# Side-chain changes in a minibinder against a putative gamma-glutamylcyclotransferase

The target is a putative gamma-glutamylcyclotransferase from Actinomycetes.

Target sequence: MSSLFVYGTLCFPEVALALLGRLPRSRPAAVAGWRAAALPGRVYPGLVPAAVPTALVAGRVLSGLSPRERAVLDAFEGDEYEARRVVLVDGRSASVYVWRDVTAALDQTWDADAFAAAQLPAFVSRISRRPRS

Starting binder sequence: MSLEKDKKELVKLFKKAVKARKKYRKDPSEKNRKKLEKAKKELKKKFHKWNESVNWEGFGDMTPEELNQFLSRLVDKGSLDLLEQFLDDIIKNQ

A model of the two together, with the target as the first chain:
Amino acid sequence: MSSLFVYGTLCFPEVALALLGRLPRSRPAAVAGWRAAALPGRVYPGLVPAAVPTALVAGRVLSGLSPRERAVLDAFEGDEYEARRVVLVDGRSASVYVWRDVTAALDQTWDADAFAAAQLPAFVSRISRRPRS
Amino acid sequence: MSLEKDKKELVKLFKKAVKARKKYRKDPSEKNRKKLEKAKKELKKKFHKWNESVNWEGFGDMTPEELNQFLSRLVDKGSLDLLEQFLDDIIKNQ
């Protein structure tokens, strides 16, 4: 039904597993005219408009999410993000969580490799409620 | 059933790799580094062979390198619960 383009922490299988209890079907995708900005004091990114229309953000389109699963992801993203419809590079439409406070976003692009190396395990532990991880 | 037998072997290989990682963290000798890399390699090899035999469409466009990085991250954190959840989801959808 509704497709969701993800570009940050939800691109990691560990995060999707921890939040949803399964890996949803997904495909590589990209959106133009945006950037995945680093955010002050946060290990996760925000999607904000880019200065140039050719700027690309690589990510994945998640499909087959139930309404309950979308509610879990909406709650995970919280009120700092807004869901917006976008047209992907391949011409398909998808929803994406965009960062609301554009002026707070840093000039640096979010570094997914650095996140995976340094923050991802602790991040997964924080979003998990099970005491025996 | 073949799928449950394969899951048990994958879990066994995962636990072996986690044990090797714990030992390497306590004693980062070249010997222990080689044991860790061998255990990770055995897990990855078995998983890729199993993956060829199952109809898995989850993060289905994961390249072999991305899958290896995912498995390595699970070993490095000792995330047995996530591994089992991952394998159970694959088996449930066969």
């Amino acid at each position: 039904m509704s497709s969701l383009f993800v570009y940050g922490t939800l691109c990691f299988p560990e995060v999707a597993l921890a939040l949803l209890g399964r890996l949803p079907r997904s495909r590589p995708a990209a959106v133009a005219g945006w950037r995945a900005a680093a955010l002050p004091g946060r290990v996760y990114p925000g999607l904000v408009p880019a200065a140039v229309p050719t700027a690309l953000v690589a990510g994945r389109v998640l499909s087959g999410l139930s309404p309950r699963e979308r509610a879990v992801l909406d709650a995970f993203e919280g009120d700092e993000y807004e869901a917006r419809r976008v047209v992907l590079v391949d011409g398909r439409s998808a929803s994406v969580y965009v960062w609301r406070d554009v002026t707070a976003a840093l000039d640096q692009t979010w570094d997914a490799d650095a996140f995976a190396a340094a923050q991802l395990p602790a991040f997964v532990s924080r979003i998990s409620r099970r005491p025996r991880s | 059933m073949s799928l449950e037998k394969d899951k048990k072997e994958l879990v066994k290989l995962f636990k072996k790799a986690v044990k090797a990682r714990k030992k390497y963290r306590k004693d980062p000798s070249e010997k222990n580094r080689k044991k860790l890399e061998k255990a990770k390699k055995e897990l990855k090899k078995k998983f890729h062979k199993w993956n060829e035999s199952v109809n898995w469409e989850g993060f289905g466009d994961m390249t072999p390198e991305e899958l290896n990085q995912f498995l390595s991250r699970l070993v490095d954190k000792g995330s047995l619960d996530l591994l089992e959840q991952f394998l159970d989801d694959i088996i449930k959808n066969q």

All structures and binding effects described here come from computation rather than experiment.

## 1. F59Y

Phe59, in the binder's third helix, grazes target Leu23. With tyrosine in its place, predicted binding is essentially unchanged, and the starting design is retained. Tyr59 rests more fully against Leu23, but the closer fit brings no evident advantage.

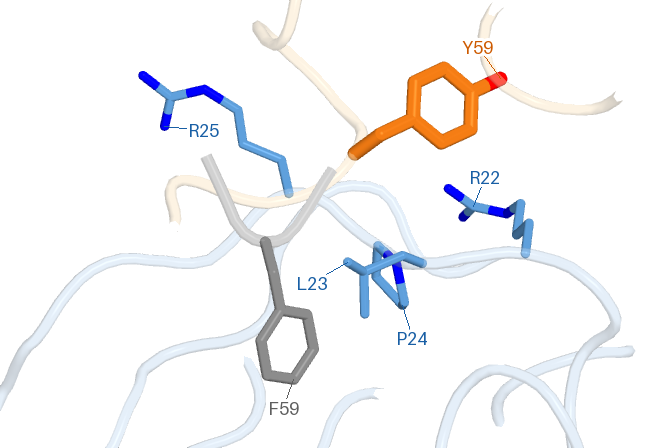
F59Y near target Arg22, Leu23, Pro24 and Arg25, with the old binder superposed on the new pose, the old side chain gray, the new one orange and target residues blue. In every panel, a dashed line is a polar contact in that particular model; the discussion ignores those that don't recur across predictions.

## 2. D61F

Asp61, also in the third helix, forms a salt bridge with target Arg27. The phenylalanine mutant ranks worse and is set aside. Its ring only brushes target Arg60. Elsewhere, binder Asp89 gains a hydrogen bond to the backbone of target Leu23, while binder Phe70 loses touch with target Leu17. An arginine-rich patch probably suits a carboxylate better than an uncharged ring.

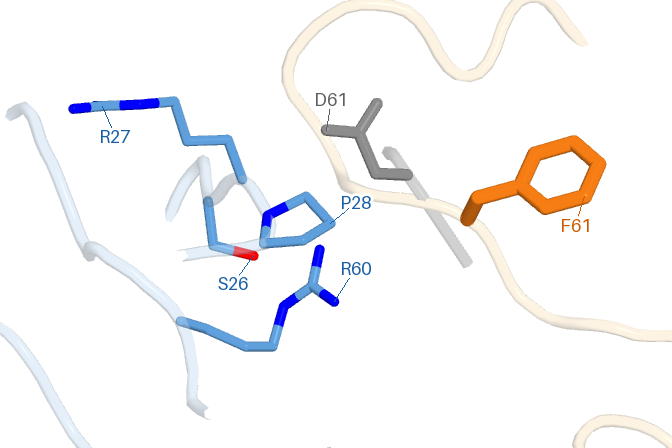
D61F with target Ser26, Arg27, Pro28 and Arg60.

## 3. F70Y

Phe70, in the binder's fourth helix, lies against target Pro13, Glu14 and Leu17. Tyrosine here is predicted to impair binding severely and is not kept. The mutant cannot be placed reliably on the target, so its contacts are unknown. The added hydroxyl may be too bulky or too polar for this site.

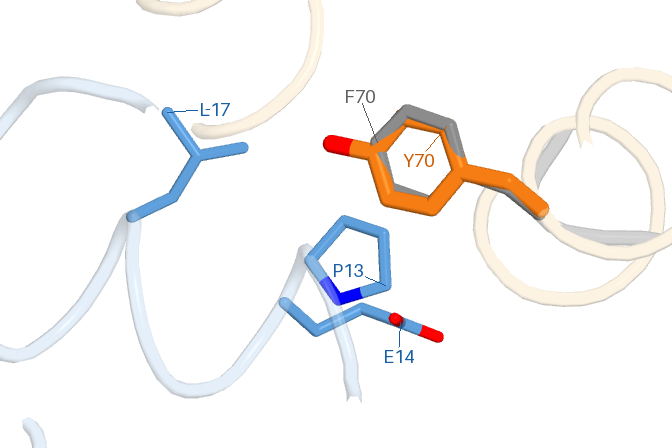
F70Y beside target Pro13, Glu14 and Leu17, with the mutant superposed on the earlier design's pose.

## 4. E57N+D61K+L74M+F86V

Binder Glu57 and Asp61 pair with target Arg25 and Arg27, respectively, while binder Leu74 skims target Glu14 and binder Phe86 rests on target Leu23. The mutant scores far below the starting design and is discarded. No dependable binding mode emerges. Removing acids, placing lysine near arginines and shrinking a hydrophobic side chain could each contribute, but their effects cannot be separated.

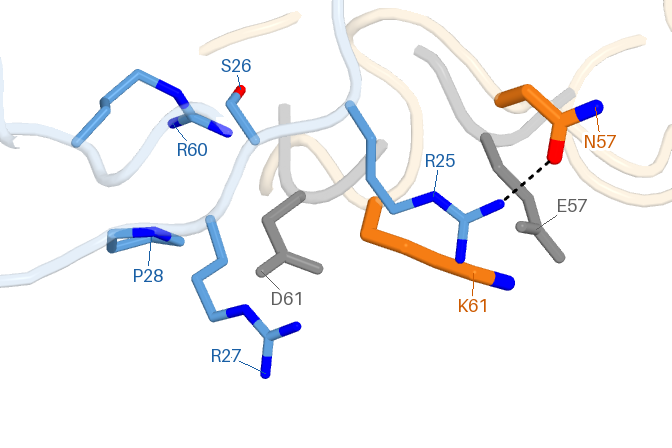
D61K and E57N with target Arg25, Ser26, Arg27, Pro28 and Arg60.

## 5. F70A

This change reduces binder Phe70, which covers target Pro13, Glu14 and Leu17, to a methyl side chain. It is computed to be highly unfavorable and is dropped. The placement of the binder again becomes uncertain. Together with F70Y, the result suggests that the site needs a large nonpolar ring and has little tolerance for additions to it.

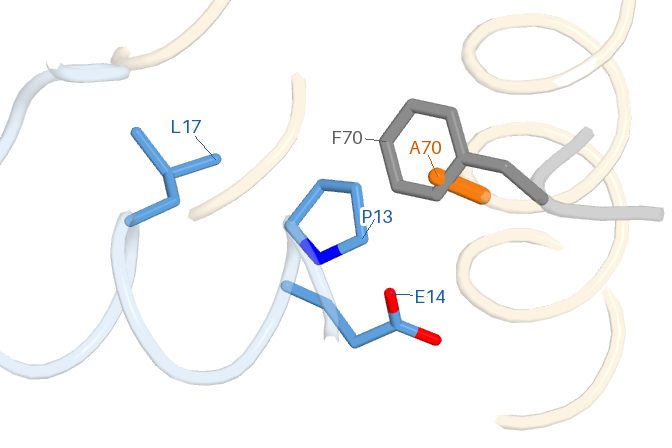
F70A with target Pro13, Glu14 and Leu17.

## 6. E57I+D89I

Binder Glu57 bridges to target Arg25, and Asp89, in the binder's fifth helix, lies against target Arg22. Replacing both with isoleucine is expected to hurt binding greatly, so the starting design stays. The mutant has no well-defined position on the target. Losing negative charge opposite these arginines is a plausible cause, though neither change is tested alone.

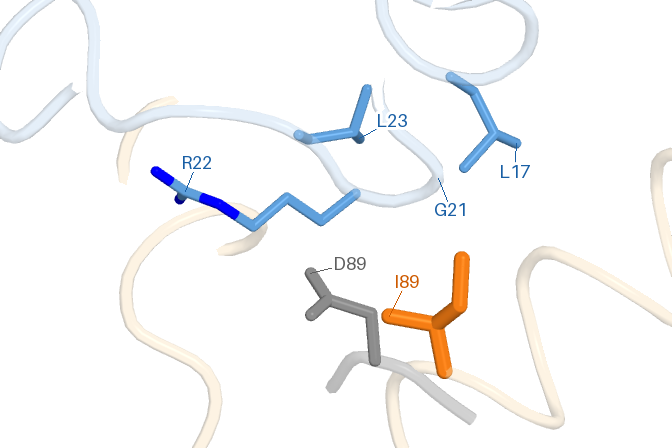
D89I with target Leu17, Gly21, Arg22 and Leu23.

## 7. L82F

Leu82, in the binder's fifth helix, sits against target Glu14. The phenylalanine mutant ranks far worse and is not adopted. There is no trustworthy model of its complex, but a rigid ring may crowd the target helix where the smaller leucine fits.

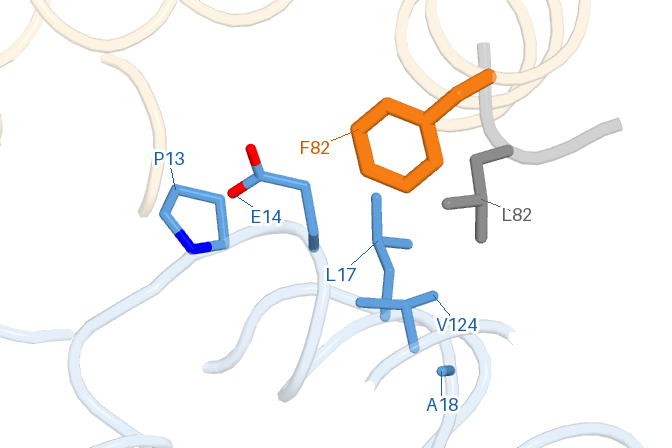
L82F with target Pro13, Glu14, Leu17, Ala18 and Val124.

## 8. Q85K

Gln85, one turn further along the same binder helix, contacts target Gly21. Lysine is predicted to improve binding substantially, and this mutant becomes the best design so far. Lys85 makes only glancing contact with target Leu17, Ala18 and Gly21, which hardly explains so large an effect. Binder Asp61 gains a salt bridge with target Arg25, so the benefit may come indirectly, through a shift in how the binder sits.

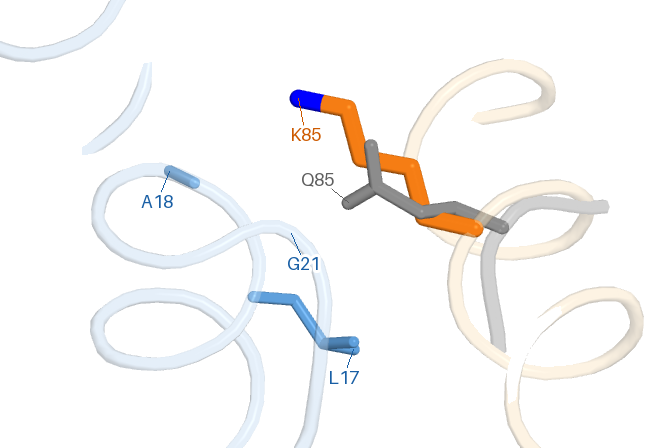
Q85K with target Leu17, Ala18 and Gly21.

## 9. E57R+M62A

Binder Glu57 lies along target Arg25 and pairs with its charge, while Met62, in a binder loop, lightly touches target Pro13 and Leu23. This mutant scores far below the best design so far and is abandoned. Arg57 brings a positive charge close to Arg25, and Ala62 has no lasting contact. Binder Asp61 also loses its salt bridge to Arg25 and its hydrogen bonds with target Ser26 and Arg60. Repulsion probably contributes, although the shortened loop residue may matter too.

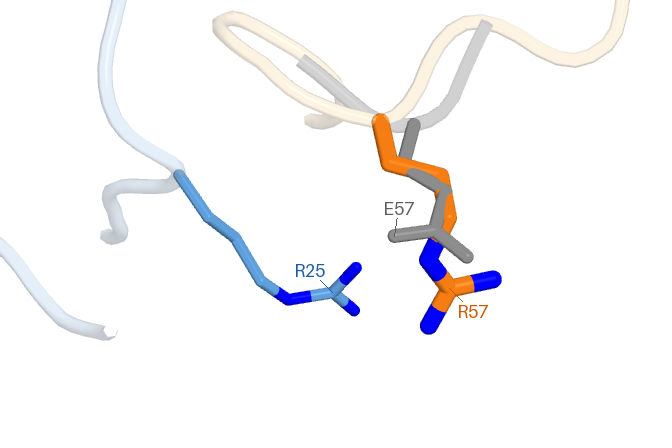
E57R with target Arg25.

## 10. E66Q

Glu66, in the binder's fourth helix, makes marginal contact with target Arg60. Its neutral counterpart, glutamine, is computed to be unfavorable and is not retained. Gln66 no longer engages the target, and binder Asp61 loses the same polar interactions as in the previous mutant. Binder Phe59, Asp61 and Arg73 gain contacts with target Pro13, Pro28 and Leu120, respectively, evidently without compensating. The charge of Glu66 may help hold this region against Arg60.

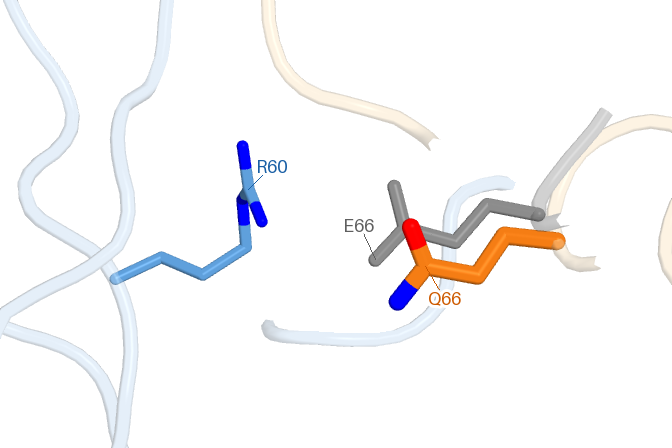
E66Q with target Arg60.

## 11. K77N

Lys77, further along the binder's fourth helix, leans on target Pro121. Asparagine is expected to help binding, and it joins Q85K in the best design so far. Asn77 touches the same proline, so the contacts do not account for the gain. A shorter, neutral side chain may simply be easier to accommodate there.

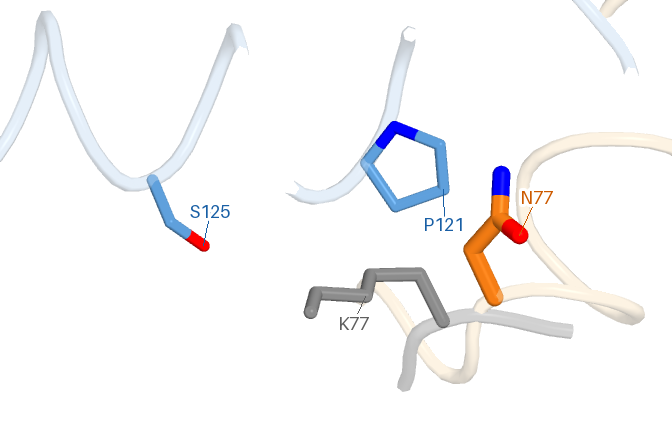
K77N with target Pro121 and Ser125.

## 12. N55G+M62Y

Both changes lie in binder loops: Asn55 has no persistent target contact, and Met62 just reaches target Pro13 and Leu23. The mutant ranks better, and both are carried forward. Gly55 stays clear of the target, whereas Tyr62 settles against Pro13, Leu23 and target Arg60. Binder Trp56 also gains contact with Leu23, and binder Glu57 regains a salt bridge with target Arg25. The broad tyrosine ring plausibly fills space that methionine leaves open, but a contribution from glycine's flexibility cannot be excluded.

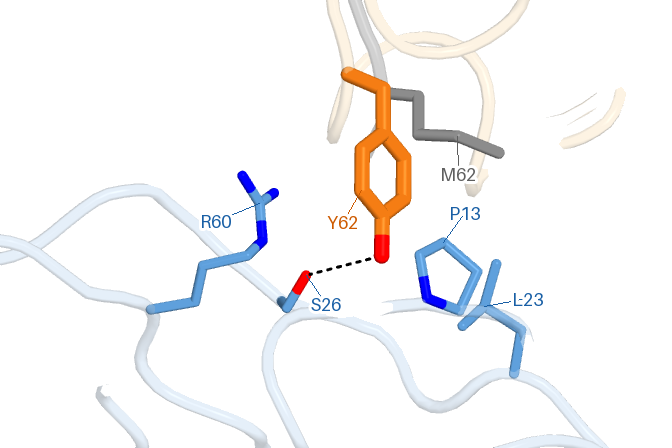
M62Y with target Pro13, Leu23, Ser26 and Arg60.

## 13. D61L+N77Y

Binder Asp61 lies against target Arg25 and Ser26, forming a salt bridge with the former and a hydrogen bond to the backbone of the latter; its own backbone bonds to target Arg60. Binder Asn77 touches target Pro121. The combined change is predicted to impair binding and is dropped.

Leu61 preserves the packing and the bond to Arg60 but loses the interactions that require a carboxylate. Tyr77 hydrogen-bonds to target Glu14 and contacts it along with target Pro121 and Val124. Glu14 also gains packing from binder Arg73 and loses it from binder Leu82. As with D61F, losing the acid may be the cost, though the tyrosine's effect is unresolved.

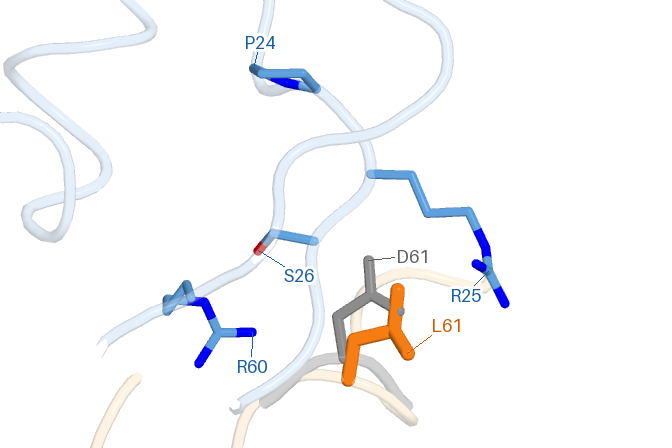
D61L with target Pro24, Arg25, Ser26 and Arg60.

## 14. L36F

Leu36, in the binder's second helix, does not engage the target. The phenylalanine mutant scores about level with the best design so far, which is retained. Phe36 is likewise out of contact, consistent with a position that has little bearing on the interface.

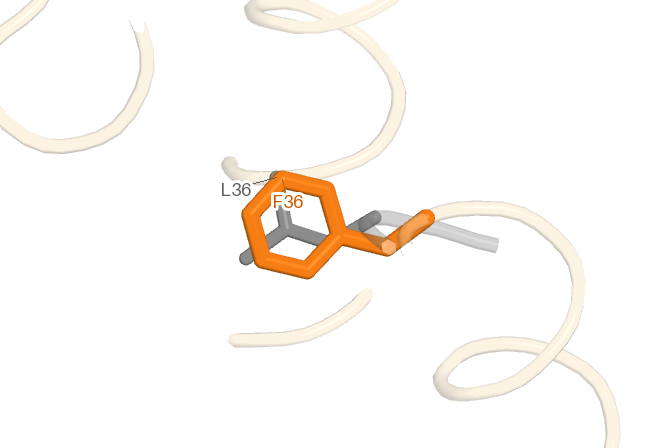
L36F, with no target residue near enough to be drawn.

## 15. T63S+E84L

Neither Thr63, in a binder loop, nor Glu84, in the fifth helix, has a stable contact with the target. Changing both is computed to be roughly neutral, and neither change is kept. The new residues also lack target partners, and binder Lys85 moves closer against target Leu17 without apparent benefit.

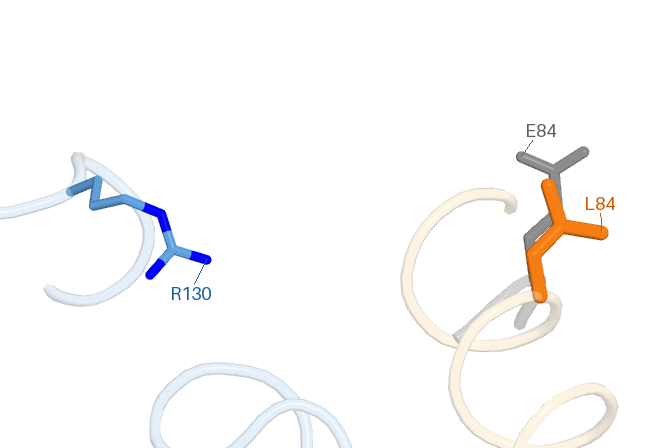
E84L with target Arg130.

## 16. I91L

Ile91, near the end of the binder's fifth helix, has no regular target partner. Leucine leaves the ranking about the same and is not taken up. It too stays off the interface, where an exchange between similar hydrophobic residues probably matters little.

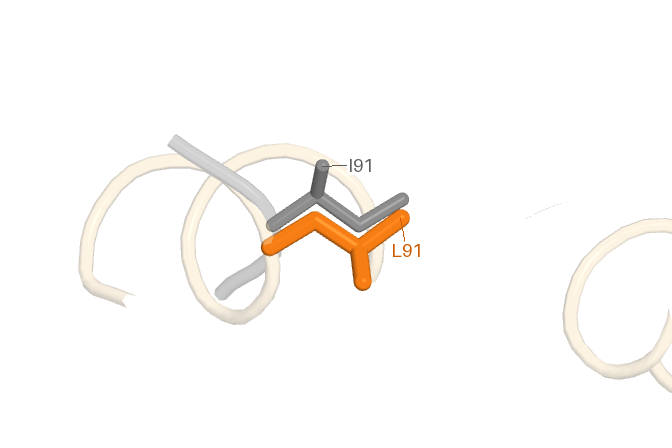
I91L, with no target residue within drawing range.

## 17. D89Q

Binder Asp89 rests against target Arg22. Glutamine is expected neither to help nor to hurt appreciably, so aspartate remains. Gln89 keeps that contact, extends to target Leu23 and hydrogen-bonds to its backbone, while binder Trp56 loses contact with Leu23. These effects may offset one another. Negative charge appears dispensable here, at least when the replacement is polar.

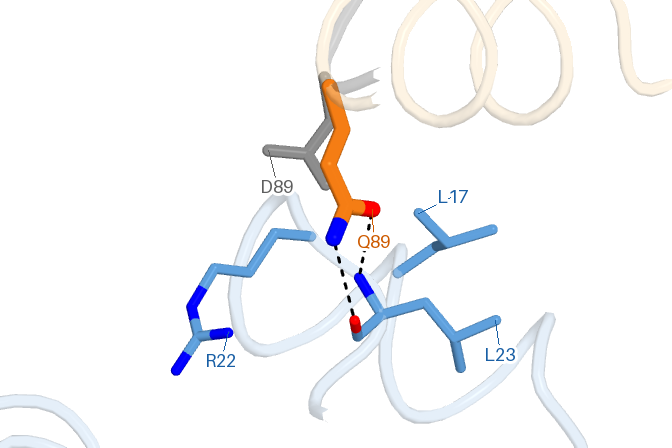
D89Q with target Leu17, Arg22 and Leu23.

## 18. D27N+N51A+V54I+L87I

Asp27 lies in a binder loop, Asn51 and Val54 in the second helix, and Leu87 in the fifth; none is in sustained contact with the target. The mutant scores above the best design so far, and all four changes are kept. The new residues also stay off the interface. Binder Glu57 gains packing against target Arg25, and binder Trp56 loses contact with target Leu23. These shifts do not clearly explain the gain, which may reflect adjustments within the binder and cannot be assigned to any one change.

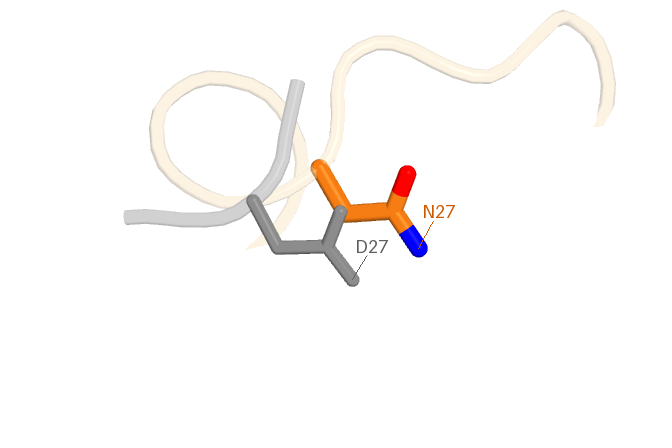
D27N, with no target residue close enough to be shown.

## The final design and what the target favors

The last mutant is the best overall. It carries D27N+N51A+V54I+N55G+M62Y+K77N+Q85K+L87I, ranks far better than the starting design and has a confidently predicted interface.

Final binder sequence: MSLEKDKKELVKLFKKAVKARKKYRKNPSEKNRKKLEKAKKELKKKFHKWAESIGWEGFGDYTPEELNQFLSRLVDNGSLDLLEKFIDDIIKNQ

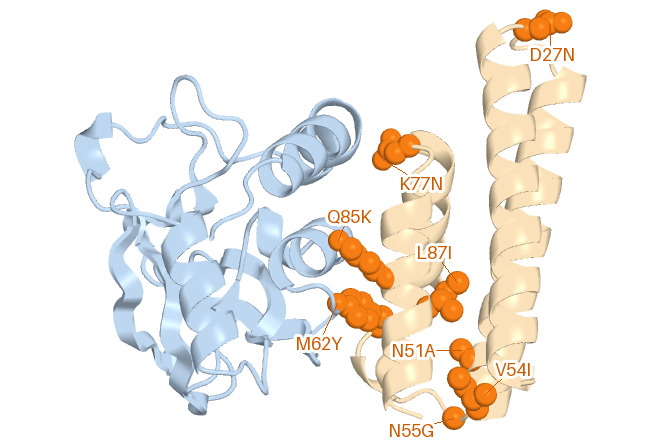
The final complex, with the target pale blue, the binder pale orange and side chains that differ from the start shown as orange spheres.

The predictions favor a hydrophobic center on target Pro13, Leu17 and Leu23. Binder Phe70 covers Pro13 and Leu17, binder Phe86 spans Leu17 and Leu23, and binder Leu82 fits against target Glu14 and Ala18. Binder Tyr62, introduced together with Gly55, lies against Pro13, Leu23 and target Arg60 and hydrogen-bonds to target Ser26.

Around this center, the models favor complementary charges. Binder Glu57 and Asp61 pair with target Arg25, binder Glu66 with target Arg60, and binder Arg73 with target Glu14, although Arg73 is never varied. At the margins, asparagine is preferred to lysine at binder position 77 and lysine to glutamine at 85, while either aspartate or glutamine serves at 89.

The predictions argue against tyrosine or alanine at binder position 70, phenylalanine at 82, and removal of the acids at 61 and 66. Every mutant lacking Glu57 also ranks far worse, though each carries other changes, and a positive charge facing target Arg25 appears especially ill-suited.